User: The target is a bacterial sigma-70 family RNA polymerase sigma factor. What chemical problem does its surface pose for a nanobody?

Reply: The site is mostly helical, with hydrophobic side chains set among acidic and basic ones. A binder has to cover the oily parts without stranding polar groups or bringing like charges together. Every structure and binding effect here is a prediction from modelled interfaces, not a measurement.

User: These are the sequences, numbered sequentially rather than by an antibody scheme.

Target: MSADVTANPPAREDTPESTDAVVDRVVVQQTLDQLGPPQDEILRMAYTEDLPLKTIAERLDMPLGTVKSHIHRGLARMRKSLEVHND

Starting nanobody: QVQLQESGGGLVQAGGSLRLSCAASGRISILRAMGWFRQAPGKEREFVAAVRWSDGRTYYADSVKGRFTISRDNAKNTVFLQMNSLKPEDTAVYYCAGFLLNIAESFGEDAAYWGKGTQVTVSS

The two are predicted to dock like this:
């Protein structure tokens, strides 16, 4: 019986997906890979996993201010990279 | 290619209301949040409100909490800013913004895309 609820996965997160959404996801992941540590991990947690900054800071044993600084710089790099791919 | 187009600005008496709309087009699936900034003459652009695209969670500047409401219509890729109890201090050009992240602490500096702006004028 489904009383144990079979974990509701973070289900339906991407169904149905359009072709544009699939391409955009790939471009974002490539951009994240280019950031390098620790920004790649931090921004992946924030962008892909949707984690709060406090949680990211705790998981990485990093001061919250340092996390914010990396995100600020990493976002600037992401935005610039994504502008190139907008053509 | 993310394009943002605002509408709904205008002139209103103090205490009145306006509703702003922002339509997004292009590569909008990369956005994680959309929101609004404003810039009054002689002042720096400041954050007003944002809504997270995935779950609808909302964030507001302290100066507008309780008076402004941000909402969205996913079917049209549009966000709205309902502005109630308007004050002369709310007079500004309001800009729609698209964000790559939904980090409230960084919204002011981290918007990736901007609209052209719509003027809101609140007469005293």
């Amino acid at each position: 019986m489904s009383a144990d609820v079979t974990a509701n996965p973070p289900a339906r997160e991407d169904t149905p997906e359009s072709t544009d959404a699939v391409v955009d996801r790939v471009v974002v992941q490539q951009t994240l890979d280019q950031l390098g540590p620790p920004q790649d991990e931090i921004l992946r947690m924030a962008y892909t996993e949707d984690l709060p900054l406090k949680t990211i800071a705790e998981r990485l044993d990093m001061p919250l201010g340092t996390v914010k600084s990396h995100i600020h710089r990493g976002l600037a790099r992401m935005r610039k990279s994504l502008e190139v791919h907008n053509d | 290619q993310v394009q943002l187009q605002e509408s709904g600005g205008g002139l209103v008496q103090a205490g009145g209301s306006l509703r702003l709309s922002c339509a997004a087009s292009g590569r909008i699936s990369i956005l994680r949040a959309m929101g609004w900034f404003r810039q009054a003459p002689g002042k720096e652009r400041e954050f007003v409100a944002a809504v997270r695209w995935s779950d609808g969670r909302t964030y507001y500047a302290d100066s507008v909490k309780g008076r402004f409401t941000i909402s969205r219509d996913n079917a049209k890729n549009t966000v709205f800013l309902q502005m109630n109890s308007l004050k002369p201090e709310d007079t500004a050009v309001y800009y729609c913004a698209g964000f790559l992240l939904n980090i409230a602490e960084s919204f002011g500096e981290d918007a990736a895309y901007w609209g052209k702006g719509t003027q809101v004028t609140v007469s005293s």

Each mutant is built on and compared with the current lead, initially this nanobody. True or false: L101T/E105L in its CDR3 weakens binding.

Reply: False; predicted binding barely shifts. The pair trades away a hydrophobic side chain at one position and adds one at another. Neither the starting nanobody nor this mutant docks convincingly, so there are no reliable contacts to compare.

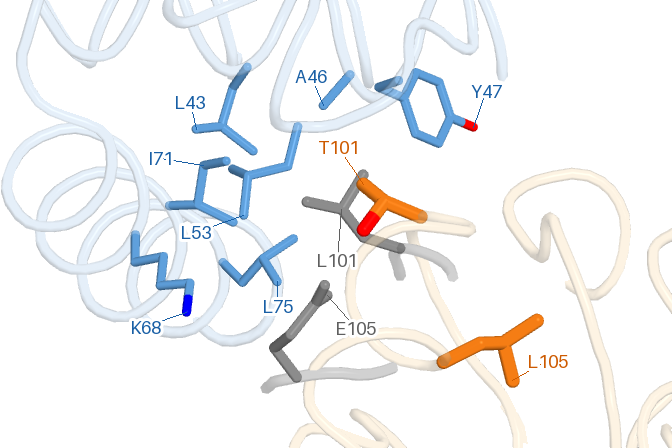
L101T/E105L near target A46, Y47, L53 and L75, with old side chains gray, new ones orange and target residues blue. Here and below, any dashes link polar atoms that lie close in one sampled model; a bond that most other predictions lack is treated as absent in the text.

User: Does L100P, also in CDR3, make it bind better?

Reply: No, it is predicted to bind worse. Proline restricts the backbone and gives up leucine's hydrophobic reach. Either could matter, but with both placements uncertain, that is only an inference.

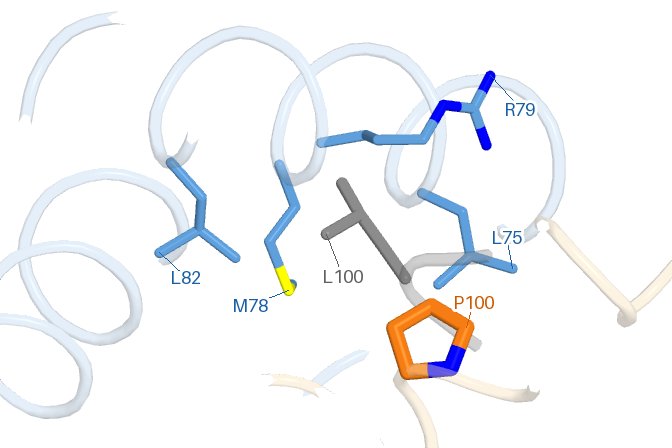
L100P near target L75, M78, R79 and L82.

User: Would E105K alone disrupt binding?

Reply: No, modelled binding looks undisturbed. Reversing this CDR3 charge leaves the docking unresolved, and the current lead stays.

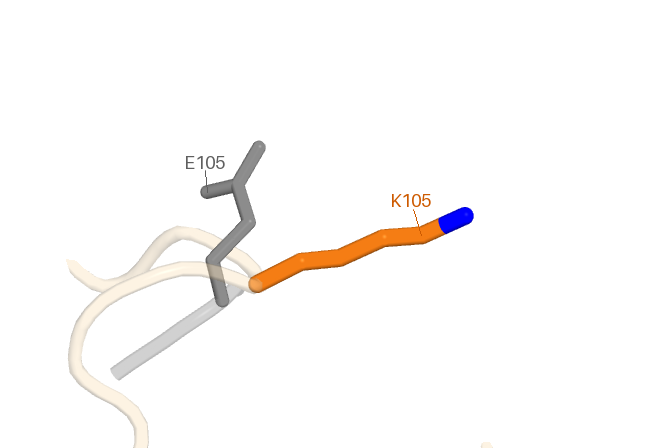
E105K, with the old binder laid onto the new pose and no target residue close enough to draw.

User: Would R27Q in CDR1 help or hurt?

Reply: Neither, by prediction. Glutamine stays polar but drops the positive charge. Without a trustworthy complex, this says little about what arginine could do there.

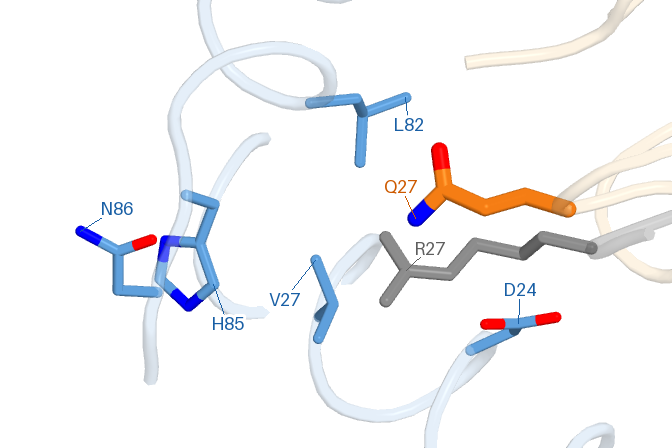
R27Q near target D24, V27, L82, H85 and N86.

User: With N102K in CDR3, would you call the binder stronger or weaker?

Reply: Neither; the prediction is comparable to before. The longer, positive side chain brings no well-defined binding mode.

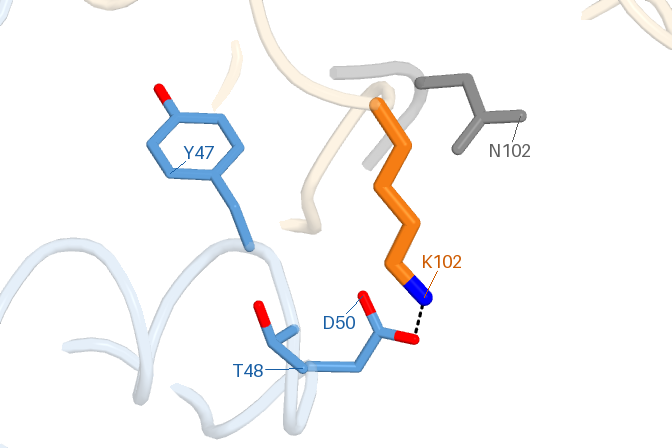
N102K near target Y47, T48 and D50, with the old binder laid onto the new pose.

User: Is the CDR2 mutant S54D predicted to be the better binder?

Reply: No, it is predicted to be comparable. Adding a negative charge leaves the nanobody's placement just as uncertain.

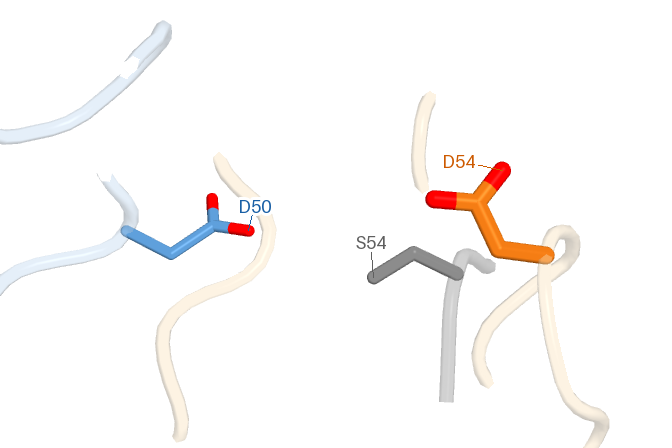
S54D near target D50.

User: True or false: L101I makes it a weaker binder.

Reply: False; computed binding hardly moves. Isoleucine keeps leucine's size while branching closer to the backbone, and the docking remains unclear. None of the replacements so far is kept.

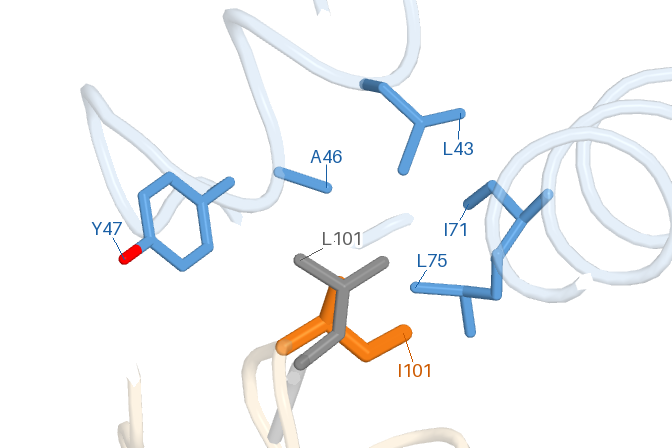
L101I near target L43, A46, Y47, I71 and L75.

User: Does W53L in CDR2 improve binding?

Reply: Yes, predicted binding goes up, and this mutant becomes the current lead. The nanobody now settles into an interpretable position, yet its new leucine has no consistent partner on the target. Removing a bulky ring may let the loops sit differently, but the contacts don't explain the gain.

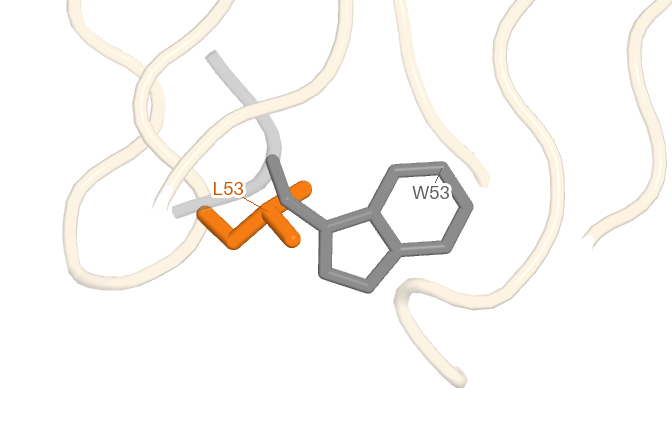
W53L, with no target residue close enough to draw.

User: Would S29E in CDR1 disrupt binding?

Reply: Yes, predicted binding is badly disrupted. The binder's S29 rests against target A21 and hydrogen-bonds to target D24, whereas the glutamate mutant no longer docks reliably. A likely reason is that a hydrogen-bond donor has become a negative charge next to an aspartate. Serine stays.

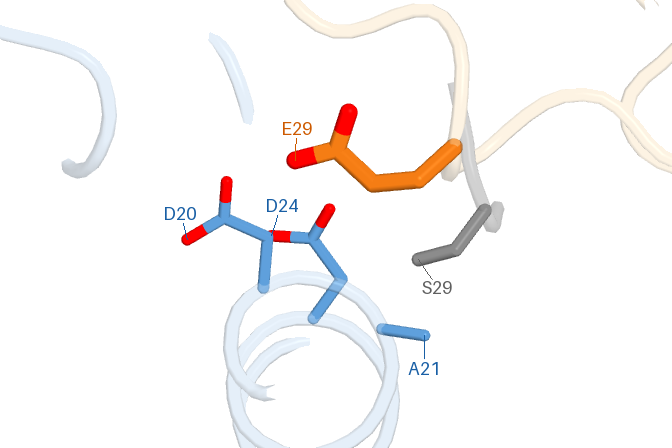
S29E near target D20, A21 and D24.

User: Would T58N in CDR2 help or hurt?

Reply: Neither, in the models. The threonine only grazes target D4 and V5, and the asparagine has no lasting contact as the nanobody repositions. The position seems peripheral, and the current lead stays.

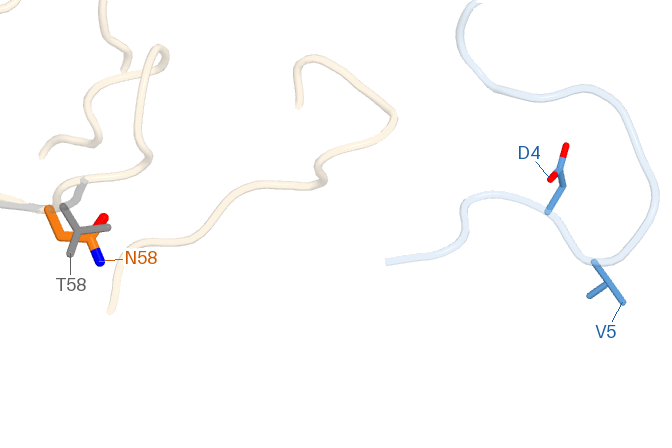
T58N near target D4 and V5.

User: Stronger or weaker with R32N in CDR1?

Reply: Neither; it is predicted to be much as before. The arginine lies against target Y47 and hydrogen-bonds to it, while the shorter asparagine holds neither contact. The nanobody also moves, losing the bond from its I30 backbone to target Y47, its L100 contact with target L75, and its L101 contact with target A46. Those losses leave the even outcome unexplained. Arginine is retained.

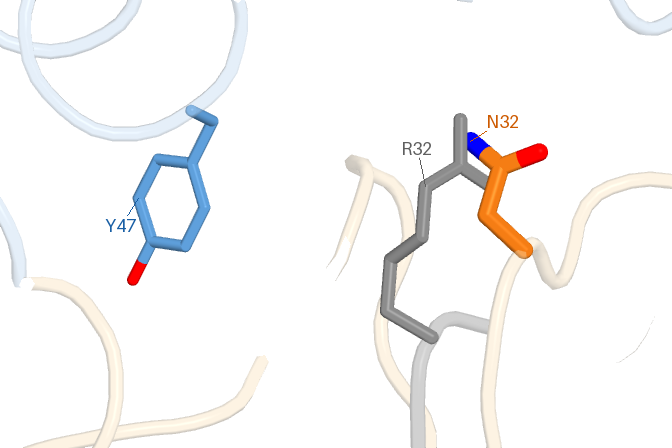
R32N near target Y47.

User: Is the CDR3 mutant F107W predicted to be the better binder?

Reply: No, predicted comparable. Phenylalanine touches target M1, but the larger tryptophan finds no regular partner. The binder shifts, and its D110 loses a hydrogen bond to target H72. Neither contact appears decisive, and the replacement is dropped.

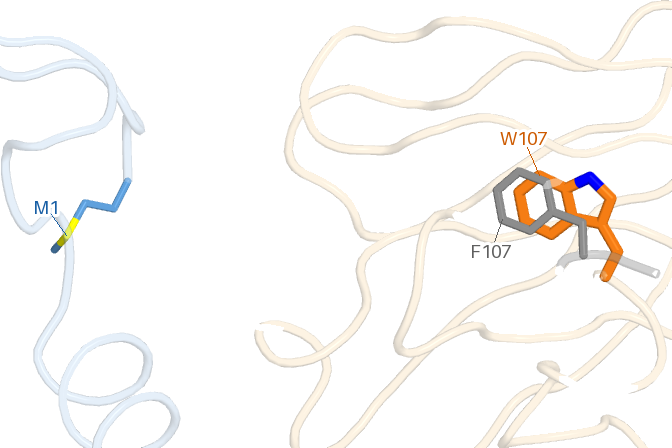
F107W near target M1.

User: True or false: D110Q in CDR3 weakens binding.

Reply: False; predicted binding is about level. Aspartate's hydrogen bond to target H72 gives way to glutamine leaning on target L75. In the adjusted complex, binder L100 gains contact with target R79 while binder N102 leaves target D50. These exchanges may cancel, and the current lead stays.

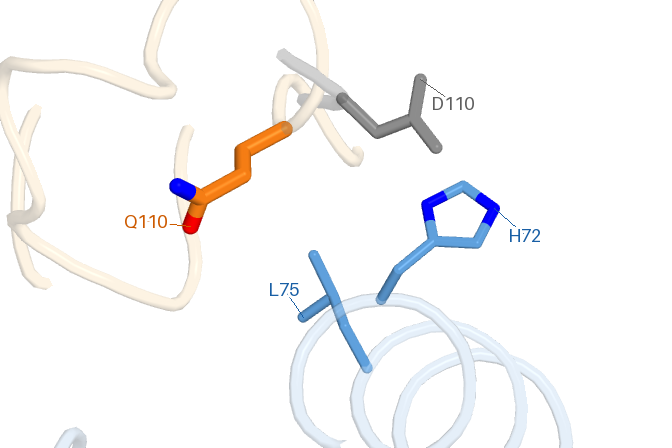
D110Q near target H72 and L75.

User: Does S29N make it bind better?

Reply: Yes, binding is predicted to rise. Like serine, asparagine touches target A21 and hydrogen-bonds to target D24, but it also nestles against D24 and adds a bond to it from its own backbone. Binder R27 loses a hydrogen bond to the target's L82 backbone, apparently an affordable cost. Set beside S29E, this suggests that a neutral donor suits the acidic patch. S29N joins W53L in the current lead.

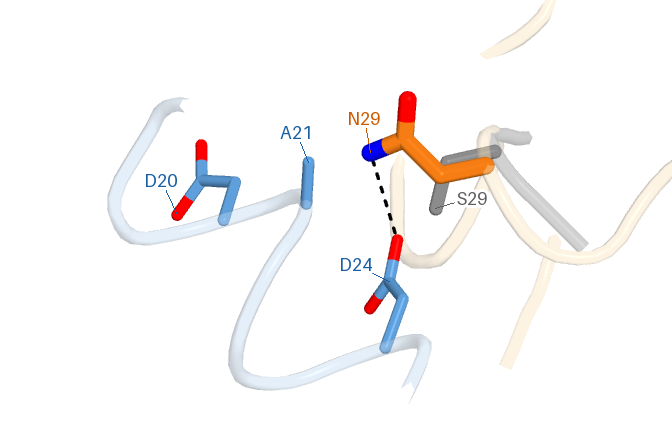
S29N near target D20, A21 and D24.

User: Would D110Y/A112T in CDR3 disrupt binding?

Reply: No, it enhances predicted binding, and both replacements are carried forward. In the lead it is built on, binder D110 contacts only target L75; tyrosine spreads across target I71, H72 and L75. Binder A112 just brushes target R79, whereas threonine sits against it and hydrogen-bonds to it through the backbone.

An aromatic ring plausibly covers this partly hydrophobic helix face better than aspartate or glutamine does. Because the two replacements arrive together, though, neither can be given the credit alone.

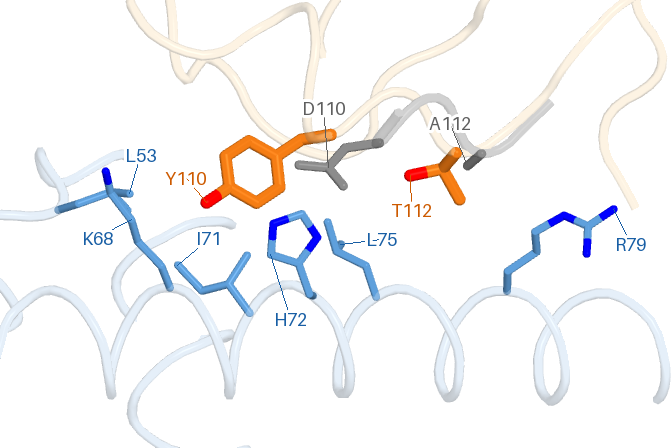
D110Y/A112T near target K68, I71, H72, L75 and R79.

User: Would L101V help or hurt?

Reply: Help, according to the prediction, so it enters the current lead. Leucine touches target A46, Y47 and L75, while the smaller valine keeps only L75. Elsewhere, binder R52 gains a salt bridge with target D50, and the backbone of binder Q1 gains a hydrogen bond to target N86.

Trimming the side chain may let the whole nanobody seat better. The earlier threonine and isoleucine mutants cannot test that idea, since they come from a design with no settled docking, and the threonine is paired with another replacement.

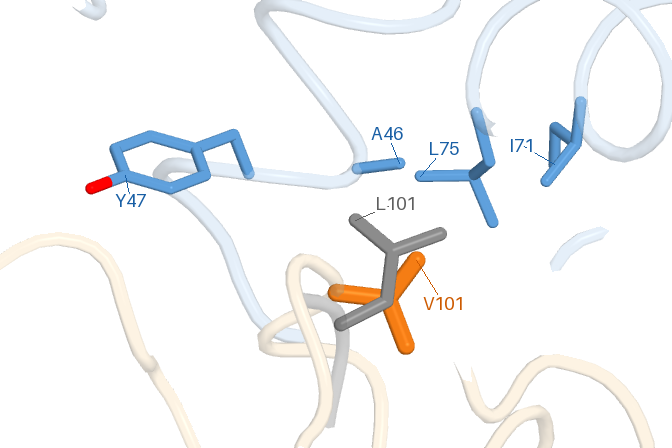
L101V near target A46, Y47, I71 and L75.

User: Which design comes out best overall?

Reply: The one carrying S29N/W53L/L101V/D110Y/A112T. It is predicted to bind far better than the start, with a confidently modelled interface.

Final nanobody: QVQLQESGGGLVQAGGSLRLSCAASGRINILRAMGWFRQAPGKEREFVAAVRLSDGRTYYADSVKGRFTISRDNAKNTVFLQMNSLKPEDTAVYYCAGFLVNIAESFGEYATYWGKGTQVTVSS

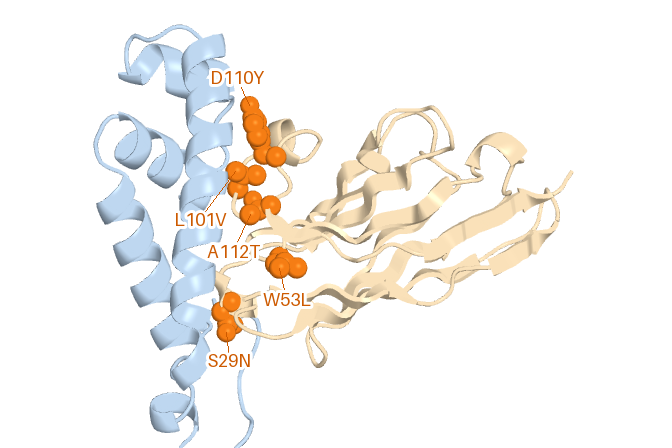
The whole final complex, with the target pale blue, the binder pale orange and side chains that differ from the start as orange spheres.

User: So what does this target want from a binder?

Reply: At the acidic patch around target D24, the predictions favor hydrogen-bond donors and positive charge. Binder N29 hydrogen-bonds to that aspartate, R27 forms a salt bridge with it, and I30 covers target D24 and V28. A second salt bridge links binder R52 to target D50.

In the middle, they favor aliphatic side chains of modest size. Binder L100 meets target Y47, L75 and M78, V101 meets target L75, and I103 meets target A46. Backbone bonds run from binder I30, N102 and A104 to target Y47, A46 and D50, respectively. Binder R32 also engages Y47, though replacing it costs little in an earlier lead.

Along the target helix from K68 to R79, they favor tyrosine at binder position 110 together with threonine at 112. The tyrosine ring covers target I71, H72 and L75 while the residue hydrogen-bonds to the K68 backbone, and binder T112 and Y113 lie against target R79. Leucine is also preferred to tryptophan at binder position 53, for reasons the contacts leave open.

The predictions argue most strongly against glutamate at binder position 29, beside target D24, and also against proline at binder position 100.